Minibinder design against the transcriptional regulator MraZ

The starting design was an 88-residue minibinder that laid its first and third helices against a mostly helical surface of MraZ, a transcriptional regulator from Mycobacteriales.

Target sequence: MFFGTFTPKLDDKGRLTLPAKFREELGEGLMVVKGQDRSLAVYPKAEFLVRAKKAAEASRTNPKARAFVRNLAASADEQNLDSQGRISVSVMHRDYAGLTKECVVIGNVDFIEIWDAESWADYSAEHEEDFSDGDDEVLATFL

Starting binder sequence: DEEEEEEEESEEELDEKLDELVETAEDWQVLYNKLPVSEEFKEAYDEFVEELREARRKFRELSKEEKKEVVEKYEEKLAKAIDEFIEQ

A model of the two together, with the target as the first chain:
Amino acid sequence: MFFGTFTPKLDDKGRLTLPAKFREELGEGLMVVKGQDRSLAVYPKAEFLVRAKKAAEASRTNPKARAFVRNLAASADEQNLDSQGRISVSVMHRDYAGLTKECVVIGNVDFIEIWDAESWADYSAEHEEDFSDGDDEVLATFL
Amino acid sequence: DEEEEEEEESEEELDEKLDELVETAEDWQVLYNKLPVSEEFKEAYDEFVEELREARRKFRELSKEEKKEVVEKYEEKLAKAIDEFIEQ
């Protein structure tokens, strides 16, 4: 399971050192994909299989699940961590997420999110206002 | 009025359905090559995709009834392939 927020830097070759506490669960291989809100998602390979099966089940009745499968097919990048615990972030993924040198890596229980630091700050400010205000219909359900 | 609620699909709708079937099957083919599924499943699925592509090449020349049968056939085959994947 993945928890916490970290601020690694993207190096000149497009590599990102993941937090040491995240590396054990990625030791059998990982998938980098486009995530929601212009972020990237990093899954352990086994977790990616579970998600693909859920998407397959959903695709029988839900056209949005089909679009999700297409996005994964177009963008999924299979990797292993290197000896220093780094992943390589492709040009396509860096462009999609607008990654610059300053990145934010976030645990999301079963997967990892990678954000550009400025994008994360903008996202957090916008959603903090929604949460604080209590007007969002979804948030009102939880509060 | 029920008369304007006909359930019958147009040929254009059938053409679109087949195109969507092919695109869906091809997207899954890309993913299955990256997933830890059996080699036997991958080989069978590749054969299915090629069969489906050949059906698309001939589809526009079929009668409307024949198009409906082909779409139903491949909807069923794709659903079965999904069932097999979920059991991997």
């Amino acid at each position: 399971m993945f928890f916490g927020t970290f601020t690694p830097k993207l190096d000149d070759k497009g590599r990102l050192t993941l937090p040491a506490k995240f590396r054990e669960e990625l030791g059998e291989g990982l998938m980098v994909v486009k995530g929601q809100d212009r972020s990237l998602a990093v899954y352990p390979k086994a977790e990616f299989l579970v998600r693909a099966k859920k998407a397959a089940e959903a695709s029988r009745t839900n056209p949005k699940a089909r679009a999700f499968v297409r996005n994964l097919a177009a963008s999924a990048d299979e990797q292993n961590l290197d000896s220093q615990g780094r992943i390589s972030v492709s040009v396509m993924h860096r462009d999609y997420a607008g990654l610059t040198k300053e990145c934010v890596v976030i645990g999301n229980v079963d997967f990892i999110e990678i954000w550009d630091a400025e994008s994360w700050a903008d996202y957090s400010a916008e959603h903090e206002e929604d949460f604080s205000d209590g007007d969002d219909e979804v948030l009102a359900t939880f509060l | 009025d029920e008369e304007e609620e006909e359930e019958e699909e147009s040929e254009e709708e059938l053409d679109e359905k087949l195109d969507e079937l092919v695109e869906t099957a091809e997207d899954w083919q890309v993913l299955y090559n990256k997933l830890p599924v059996s080699e036997e499943f991958k080989e069978a699925y590749d054969e299915f995709v090629e069969e489906l592509r050949e059906a698309r090449r001939k589809f526009r020349e079929l009668s409307k009834e024949e198009k409906k049968e082909v779409v139903e056939k491949y909807e069923e085959k794709l659903a079965k392939a999904i069932d097999e994947f979920i059991e991997q």

From binder helix 1, Trp28, Val30 and Leu31 met nonpolar target residues, while Glu23 and Asp27 paired with target Arg70. The following loop rested on target Phe48 and Leu49. From helix 3, Ile82, Phe85 and Ile86 gathered around target Ala56, and Asp83 paired with target Arg60. All structures and outcomes here came from computation, and no affinity was measured. Each trial changed the current lead, meaning the best binder design up to that point.

Trial 1 combined p.Trp28Leu and p.Ile86Leu. The tryptophan had touched target Ala55, Ala56 and Val69, and the isoleucine Ala56 and Glu57. Predicted binding was weaker. Leu28 no longer reached target Ala55, and Leu86 exchanged Ala56 for Lys53. Poorer coverage of the alanines may have been responsible, though neither change was tested alone.

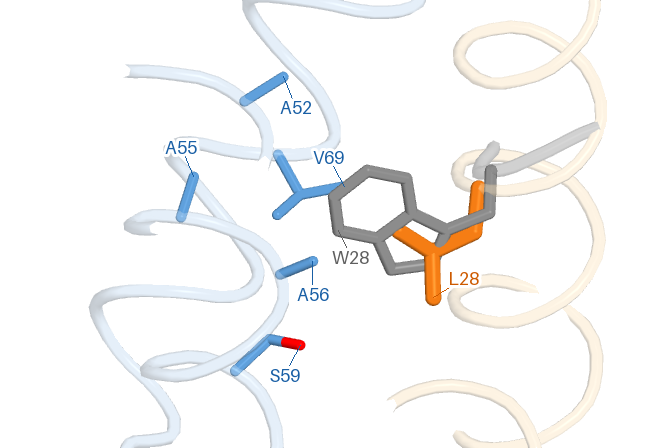
p.Trp28Leu near target Ala55, Ala56 and Val69, with the old side chain gray, the new one orange and target residues blue. In every panel, a dashed line is a polar contact in that particular model; the text goes by what most predictions agree on, which may be fewer bonds.

Trial 2 introduced p.Glu23Asp, p.Thr24Trp, p.Val30Phe and p.Leu35Tyr. On the target, Glu23 had paired with Arg70, Thr24 had grazed Arg66, Val30 had met Ala73, and Leu35 had lain against Phe48 and Leu49. The variant underperformed badly in silico and could not be placed reliably. Three new aromatic rings may have crowded the interface.

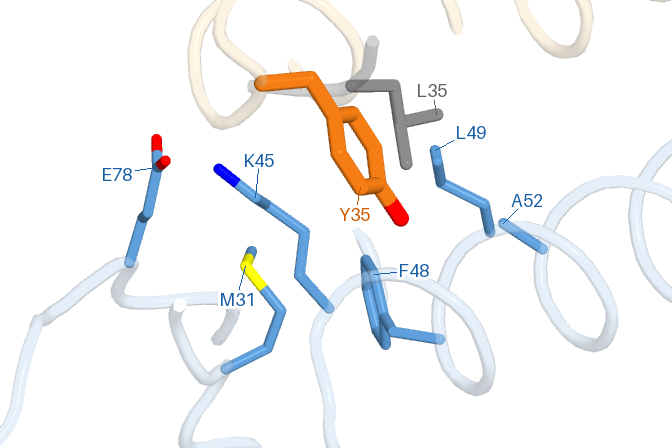
p.Leu35Tyr beside target Phe48 and Leu49.

In trial 3, p.Pro36Tyr replaced a loop residue touching target Leu49, and p.Ile86Val shortened a side chain touching target Ala56 and Glu57. The pair was expected to hurt binding greatly. No dependable complex emerged, perhaps because the loop lost proline's rigidity or helix 3 lost some packing.

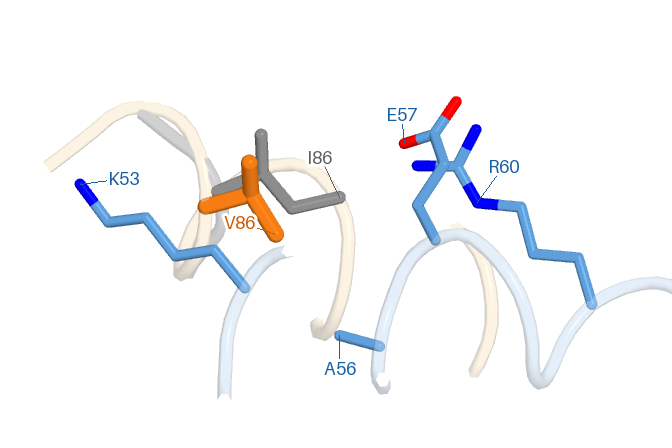
p.Ile86Val, overlaid on the earlier design's pose, near target Ala56 and Glu57.

Trial 4 brought together p.Val30Gly, p.Leu35Tyr, p.Ile82Asn and p.Gln88Lys. The old target partners were Ala73 for Val30, Phe48 and Leu49 for Leu35, Ala56 for Ile82 and, faintly, Lys53 for Gln88. Predicted binding was far weaker, and the binder's position became uncertain. Glycine tends to loosen helices and asparagine suits nonpolar patches poorly, so several causes were plausible.

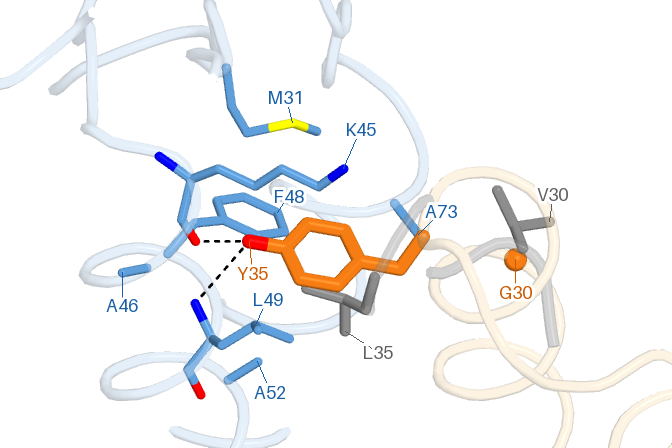
p.Leu35Tyr and p.Val30Gly with target Phe48, Leu49 and Ala73.

Trial 5 tested p.Phe85Leu in helix 3, where the ring had spanned target Leu49, Ala52, Lys53 and Ala56. This change alone was expected to hurt severely, and it left no trustworthy binding geometry. Leucine is also hydrophobic, which suggested that the ring's size and flat shape mattered.

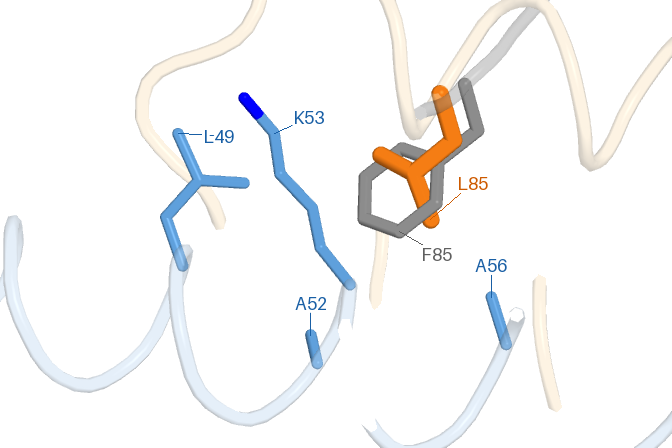
p.Phe85Leu among target Leu49, Ala52, Lys53 and Ala56.

Trial 6 made p.Trp28Val, removing the indole that covered target Ala55, Ala56 and Val69. In silico, it underperformed by a wide margin, with no well-defined placement. Alanines leave room for a broad partner, and a short, branched valine probably could not fill that space.

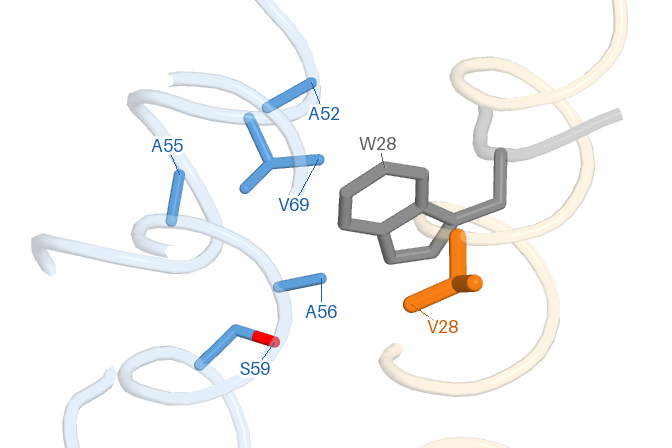
p.Trp28Val facing target Ala55, Ala56 and Val69.

Trial 7 placed p.Phe59Ile in binder helix 2, at a position without steady target contact. Predicted binding was essentially unchanged, and the starting design remained the current lead. Isoleucine also stayed clear of the target, which likely explained the indifference.

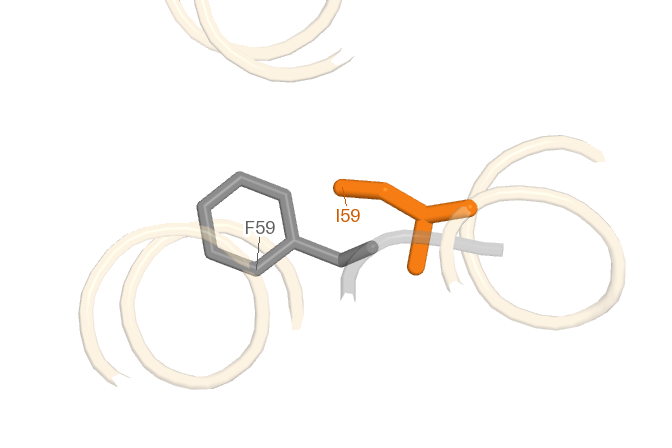
p.Phe59Ile, with no target residue near enough to draw.

Trial 8 paired p.Glu20Trp with p.Val30Tyr in helix 1. Glu20 had brushed target Arg66, and Val30 had rested on target Ala73. Predicted binding came out much weaker. Both rings packed against those same partners, but binder Asp27, Trp28 and Leu31 lost target Ala73, Ala55 and Leu72, respectively. The added bulk may have propped the helix away from the surface.

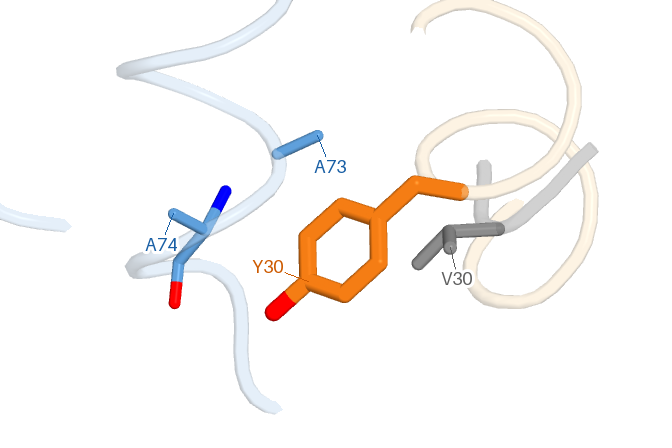
p.Val30Tyr next to target Ala73 and Ala74.

In trial 9, p.Thr24Val altered a marginal contact with target Arg66, and p.Phe85Met replaced the ring lying along target Leu49, Ala52, Lys53 and Ala56. Together they were expected to hurt a great deal, and no reliable fit was found. Given trial 5, loss of the ring was the likelier cause, although valine could have contributed.

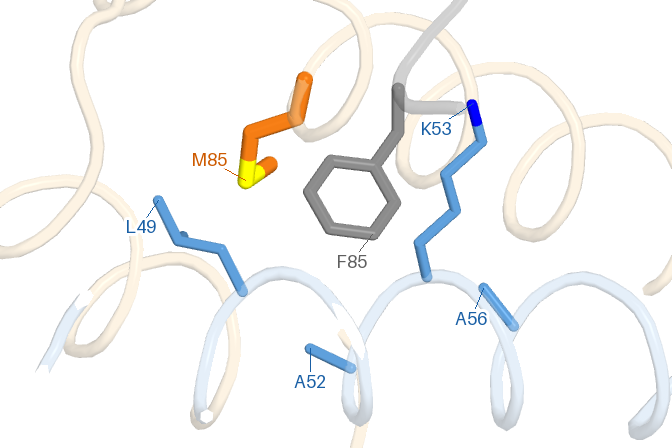
p.Phe85Met with target Leu49, Ala52, Lys53 and Ala56.

Trial 10 made p.Asp1Ser at the N terminus and p.Leu78Tyr, p.Ala79Phe and p.Glu84Leu in helix 3. None of the old residues had touched the target consistently. The variant outperformed the starting design in silico and became the current lead, with all four changes kept. Phe79 lay against target Arg60 and Tyr78 just reached target Ser59, while Ser1 and Leu84 made no steady contact. Binder Thr24 and Ile82 gained packing with target Arg66 and Arg60, respectively, and Ile86 traded target Ala56 for a backbone hydrogen bond to Lys53. Aromatic rings pack well against arginine, so a wider interface around Arg60 was a plausible reason, but no single change could be credited.

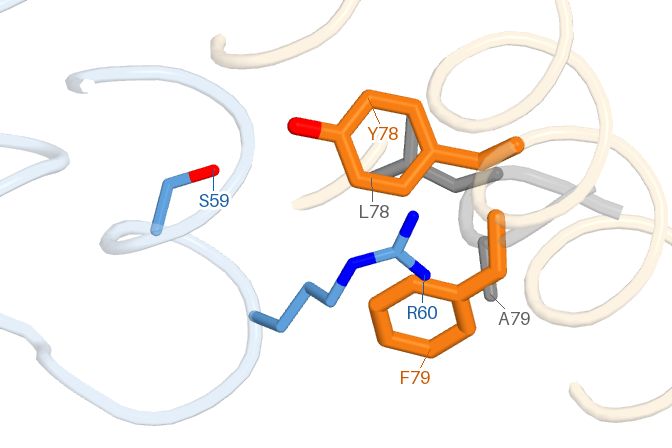
p.Ala79Phe and p.Leu78Tyr beside target Ser59 and Arg60.

Trial 11 combined p.Glu23Trp and p.Lys34Arg. Glu23 had formed a salt bridge with target Arg70, while Lys34 had touched target Met31 and hydrogen-bonded to the backbone of Ala76. The result was weaker predicted binding. Trp23 hardly reached Arg70, Arg34 kept only Met31, and binder Glu20 and Thr24 stopped packing against target Arg66. The larger side chains apparently offered little in return for the lost contacts.

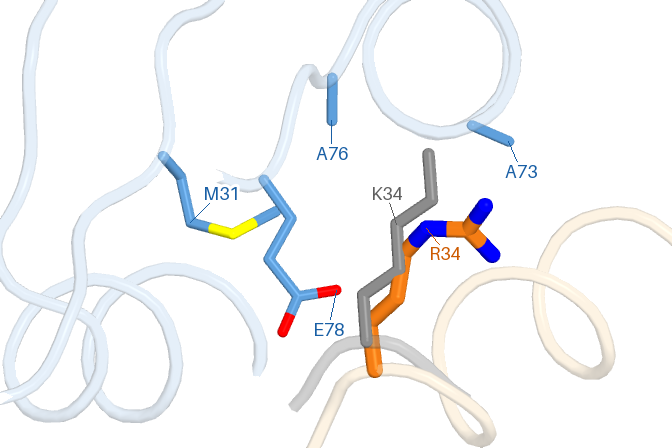
p.Lys34Arg near target Met31, Ala76 and Glu78.

Trial 12 put p.Gln88Tyr at the C terminus, where glutamine had skimmed target Lys53. It underperformed the current lead in silico. Tyrosine made similarly faint contact. Although some packing appeared elsewhere, binder Glu20 and Ile82 lost packing with target Arg66 and Arg60, and the backbone hydrogen bond to Lys53 disappeared. The effect seemed indirect, since tyrosine's own contacts did not explain it.

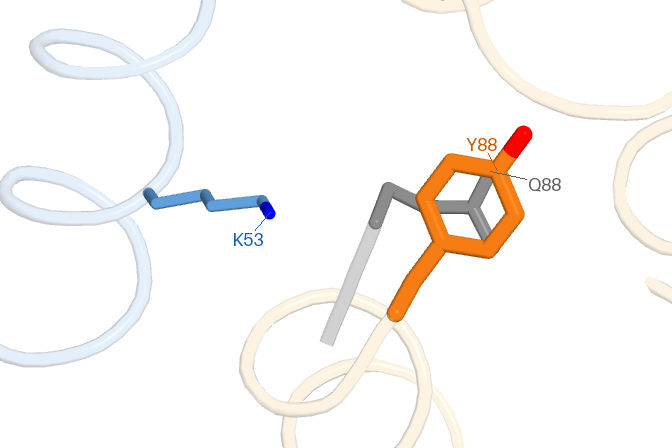
p.Gln88Tyr and target Lys53.

Trial 13 introduced p.Asp27Ala and p.Lys34Met. Asp27 had touched target Ala73 and formed a salt bridge with Arg70, and Lys34 had met target Met31 and the Ala76 backbone. Predicted binding was stronger, so both changes entered the current lead. Ala27 nestled against target Val69 and Arg70, and Met34 against target Met31, Ala76 and Glu78. Arg70 also lost its salt bridge with binder Glu23 but gained a hydrogen bond with binder Thr24. Better nonpolar packing may have outweighed the lost charge pairs, though each change's share was unknown.

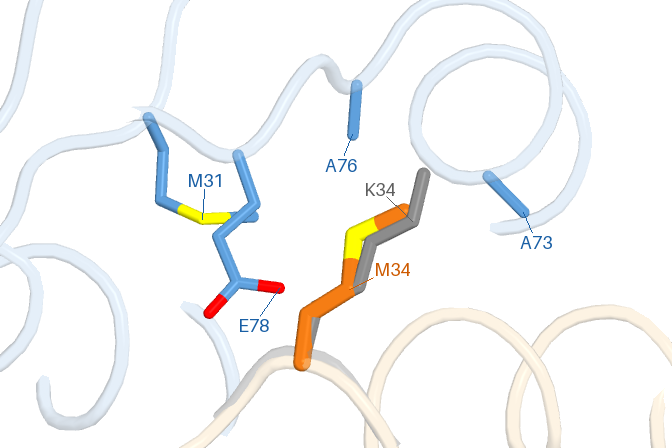
p.Lys34Met among target Met31, Ala76 and Glu78.

In trial 14, p.Val37Leu enlarged a loop residue that scarcely met target Leu49, and p.Ile82Val trimmed one seated on target Ala56 and Arg60. The changes were expected to hurt substantially, and the modelled complex was unreliable. Either crowding at the loop or a gap beneath helix 3 could have accounted for it.

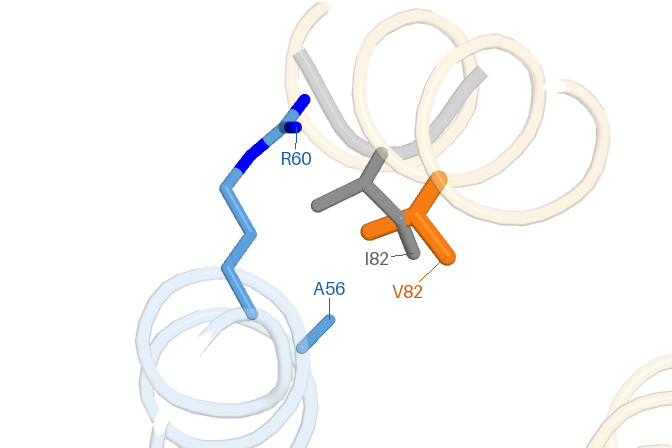
p.Ile82Val opposite target Ala56 and Arg60.

Trial 15 made p.Glu23Trp, p.Leu31Trp, p.Leu35Met and p.Ile82Phe. Glu23 by then only grazed target Arg70. Leu31 had fitted among target Phe48, Leu72 and Ala73, Leu35 against Phe48 and Leu49, and Ile82 against Ala56 and Arg60. Far weaker predicted binding followed, with no credible arrangement of the two chains. Large rings at binder positions 31 and 82 may have overfilled already occupied spaces.

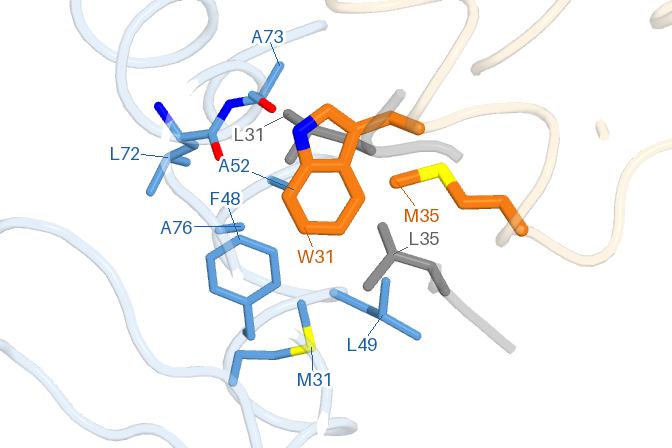
p.Leu31Trp and p.Leu35Met near target Phe48, Leu49 and Leu72.

Trial 16 combined p.Trp28Met, p.Val30Tyr, p.Leu35Tyr and p.Gln88Glu. On the target, Trp28 had covered Ala52, Ala55, Ala56 and Val69, Val30 had met Ala73, Leu35 had touched Phe48 and Leu49, and Gln88 had brushed Lys53. This design underperformed heavily in silico, and its contacts could not be assigned. Losing the indole was a likely factor given trial 6, and both tyrosines had also appeared in earlier variants that fared poorly.

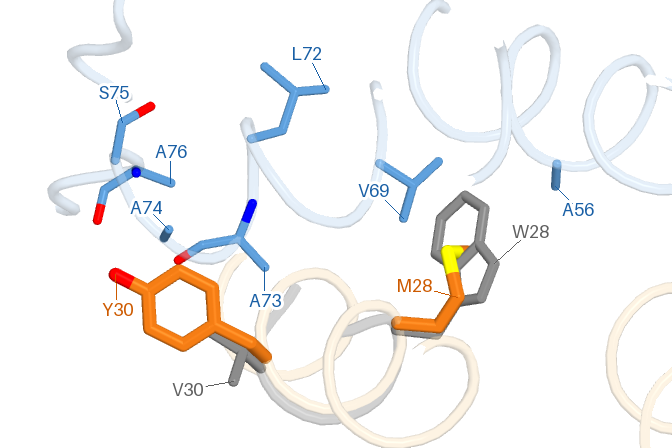
p.Trp28Met and p.Val30Tyr, overlaid on the earlier design's pose, near target Ala56, Val69 and Ala73.

Trial 17 tested p.Ile86Lys, where isoleucine had leaned on target Glu57. The change was expected to help and joined the current lead. Lys86 formed a salt bridge with Glu57 and a backbone hydrogen bond to target Lys53, while binder Phe79 gained a backbone hydrogen bond to target Arg60. Pairing with the acidic residue probably outweighed any repulsion from the nearby Arg60.

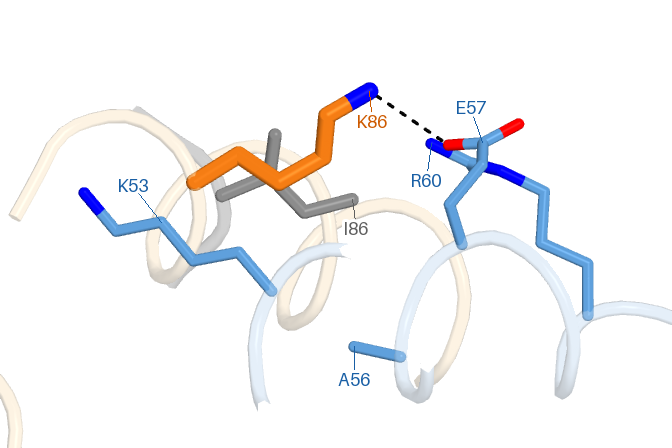
p.Ile86Lys with target Lys53, Glu57 and Arg60.

In trial 18, p.Tyr78His replaced a tyrosine that by then hydrogen-bonded to target Ser59. Predicted binding weakened. Histidine made no lasting target contact, and binder Phe79 lost its backbone bond to target Arg60, although binder Pro36 regained target Leu49. The shorter side chain probably could not reach the serine.

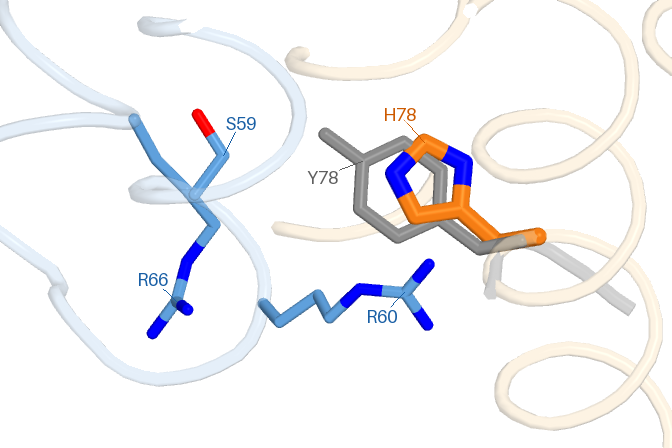
p.Tyr78His near target Ser59, Arg60 and Arg66.

Trial 19 made p.Asp83Ser, where aspartate had formed a salt bridge with target Arg60. It was expected to hurt sharply, and the binder had no settled position. Serine is short and neutral, so the result suggested that this charge pair helped anchor helix 3.

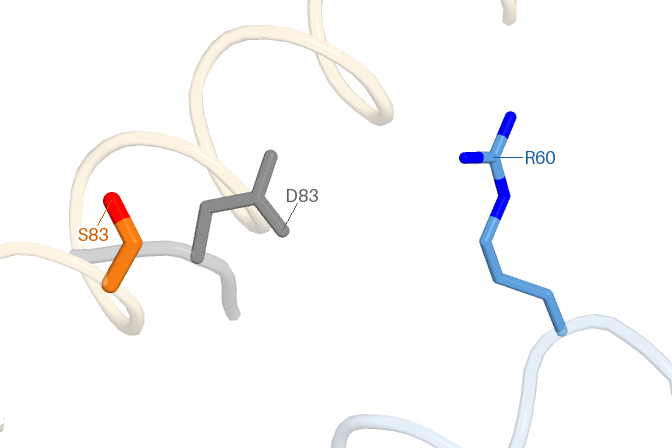
p.Asp83Ser beside target Arg60.

The best design overall came from trial 17, with far stronger predicted binding than the start and a confidently modelled interface. It carried p.Asp1Ser, p.Asp27Ala, p.Lys34Met, p.Leu78Tyr, p.Ala79Phe, p.Glu84Leu and p.Ile86Lys.

Final binder sequence: SEEEEEEEESEEELDEKLDELVETAEAWQVLYNMLPVSEEFKEAYDEFVEELREARRKFRELSKEEKKEVVEKYEEKYFKAIDLFKEQ

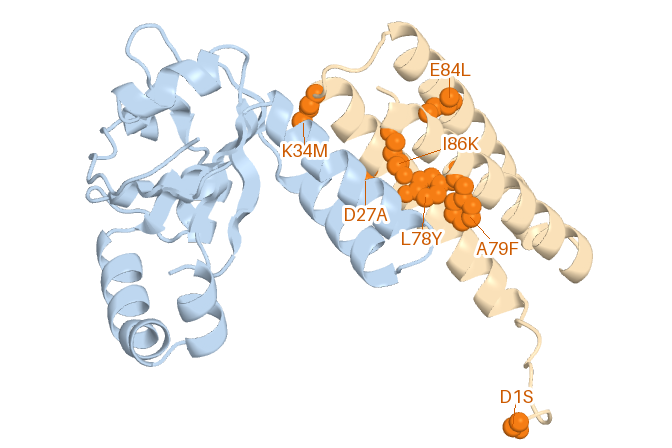
The whole final complex, with the target pale blue, the binder pale orange and side chains that differ from the start as orange spheres.

The predictions favored broad aromatic side chains, binder Trp28 and Phe85, over the target's Ala52, Ala55 and Ala56, flanked by aliphatic binder residues at 30, 31, 35 and 82. At the rim they favored matched polar partners: binder Asp83 for target Arg60, Lys86 for Glu57, and Tyr78 for Ser59. Binder Glu20 and Thr24 engaged target Arg66 and Arg70 in the final model. A small residue at binder position 27, methionine at 34 and a ring at 79 were also favored, though only within groups of changes. The predictions argued against shrinking binder residues 28, 78 or 85 and against removing the charge at 83. Less certainly, because those changes never came alone, they also argued against bulky aromatics at 30, 31, 35 and 82.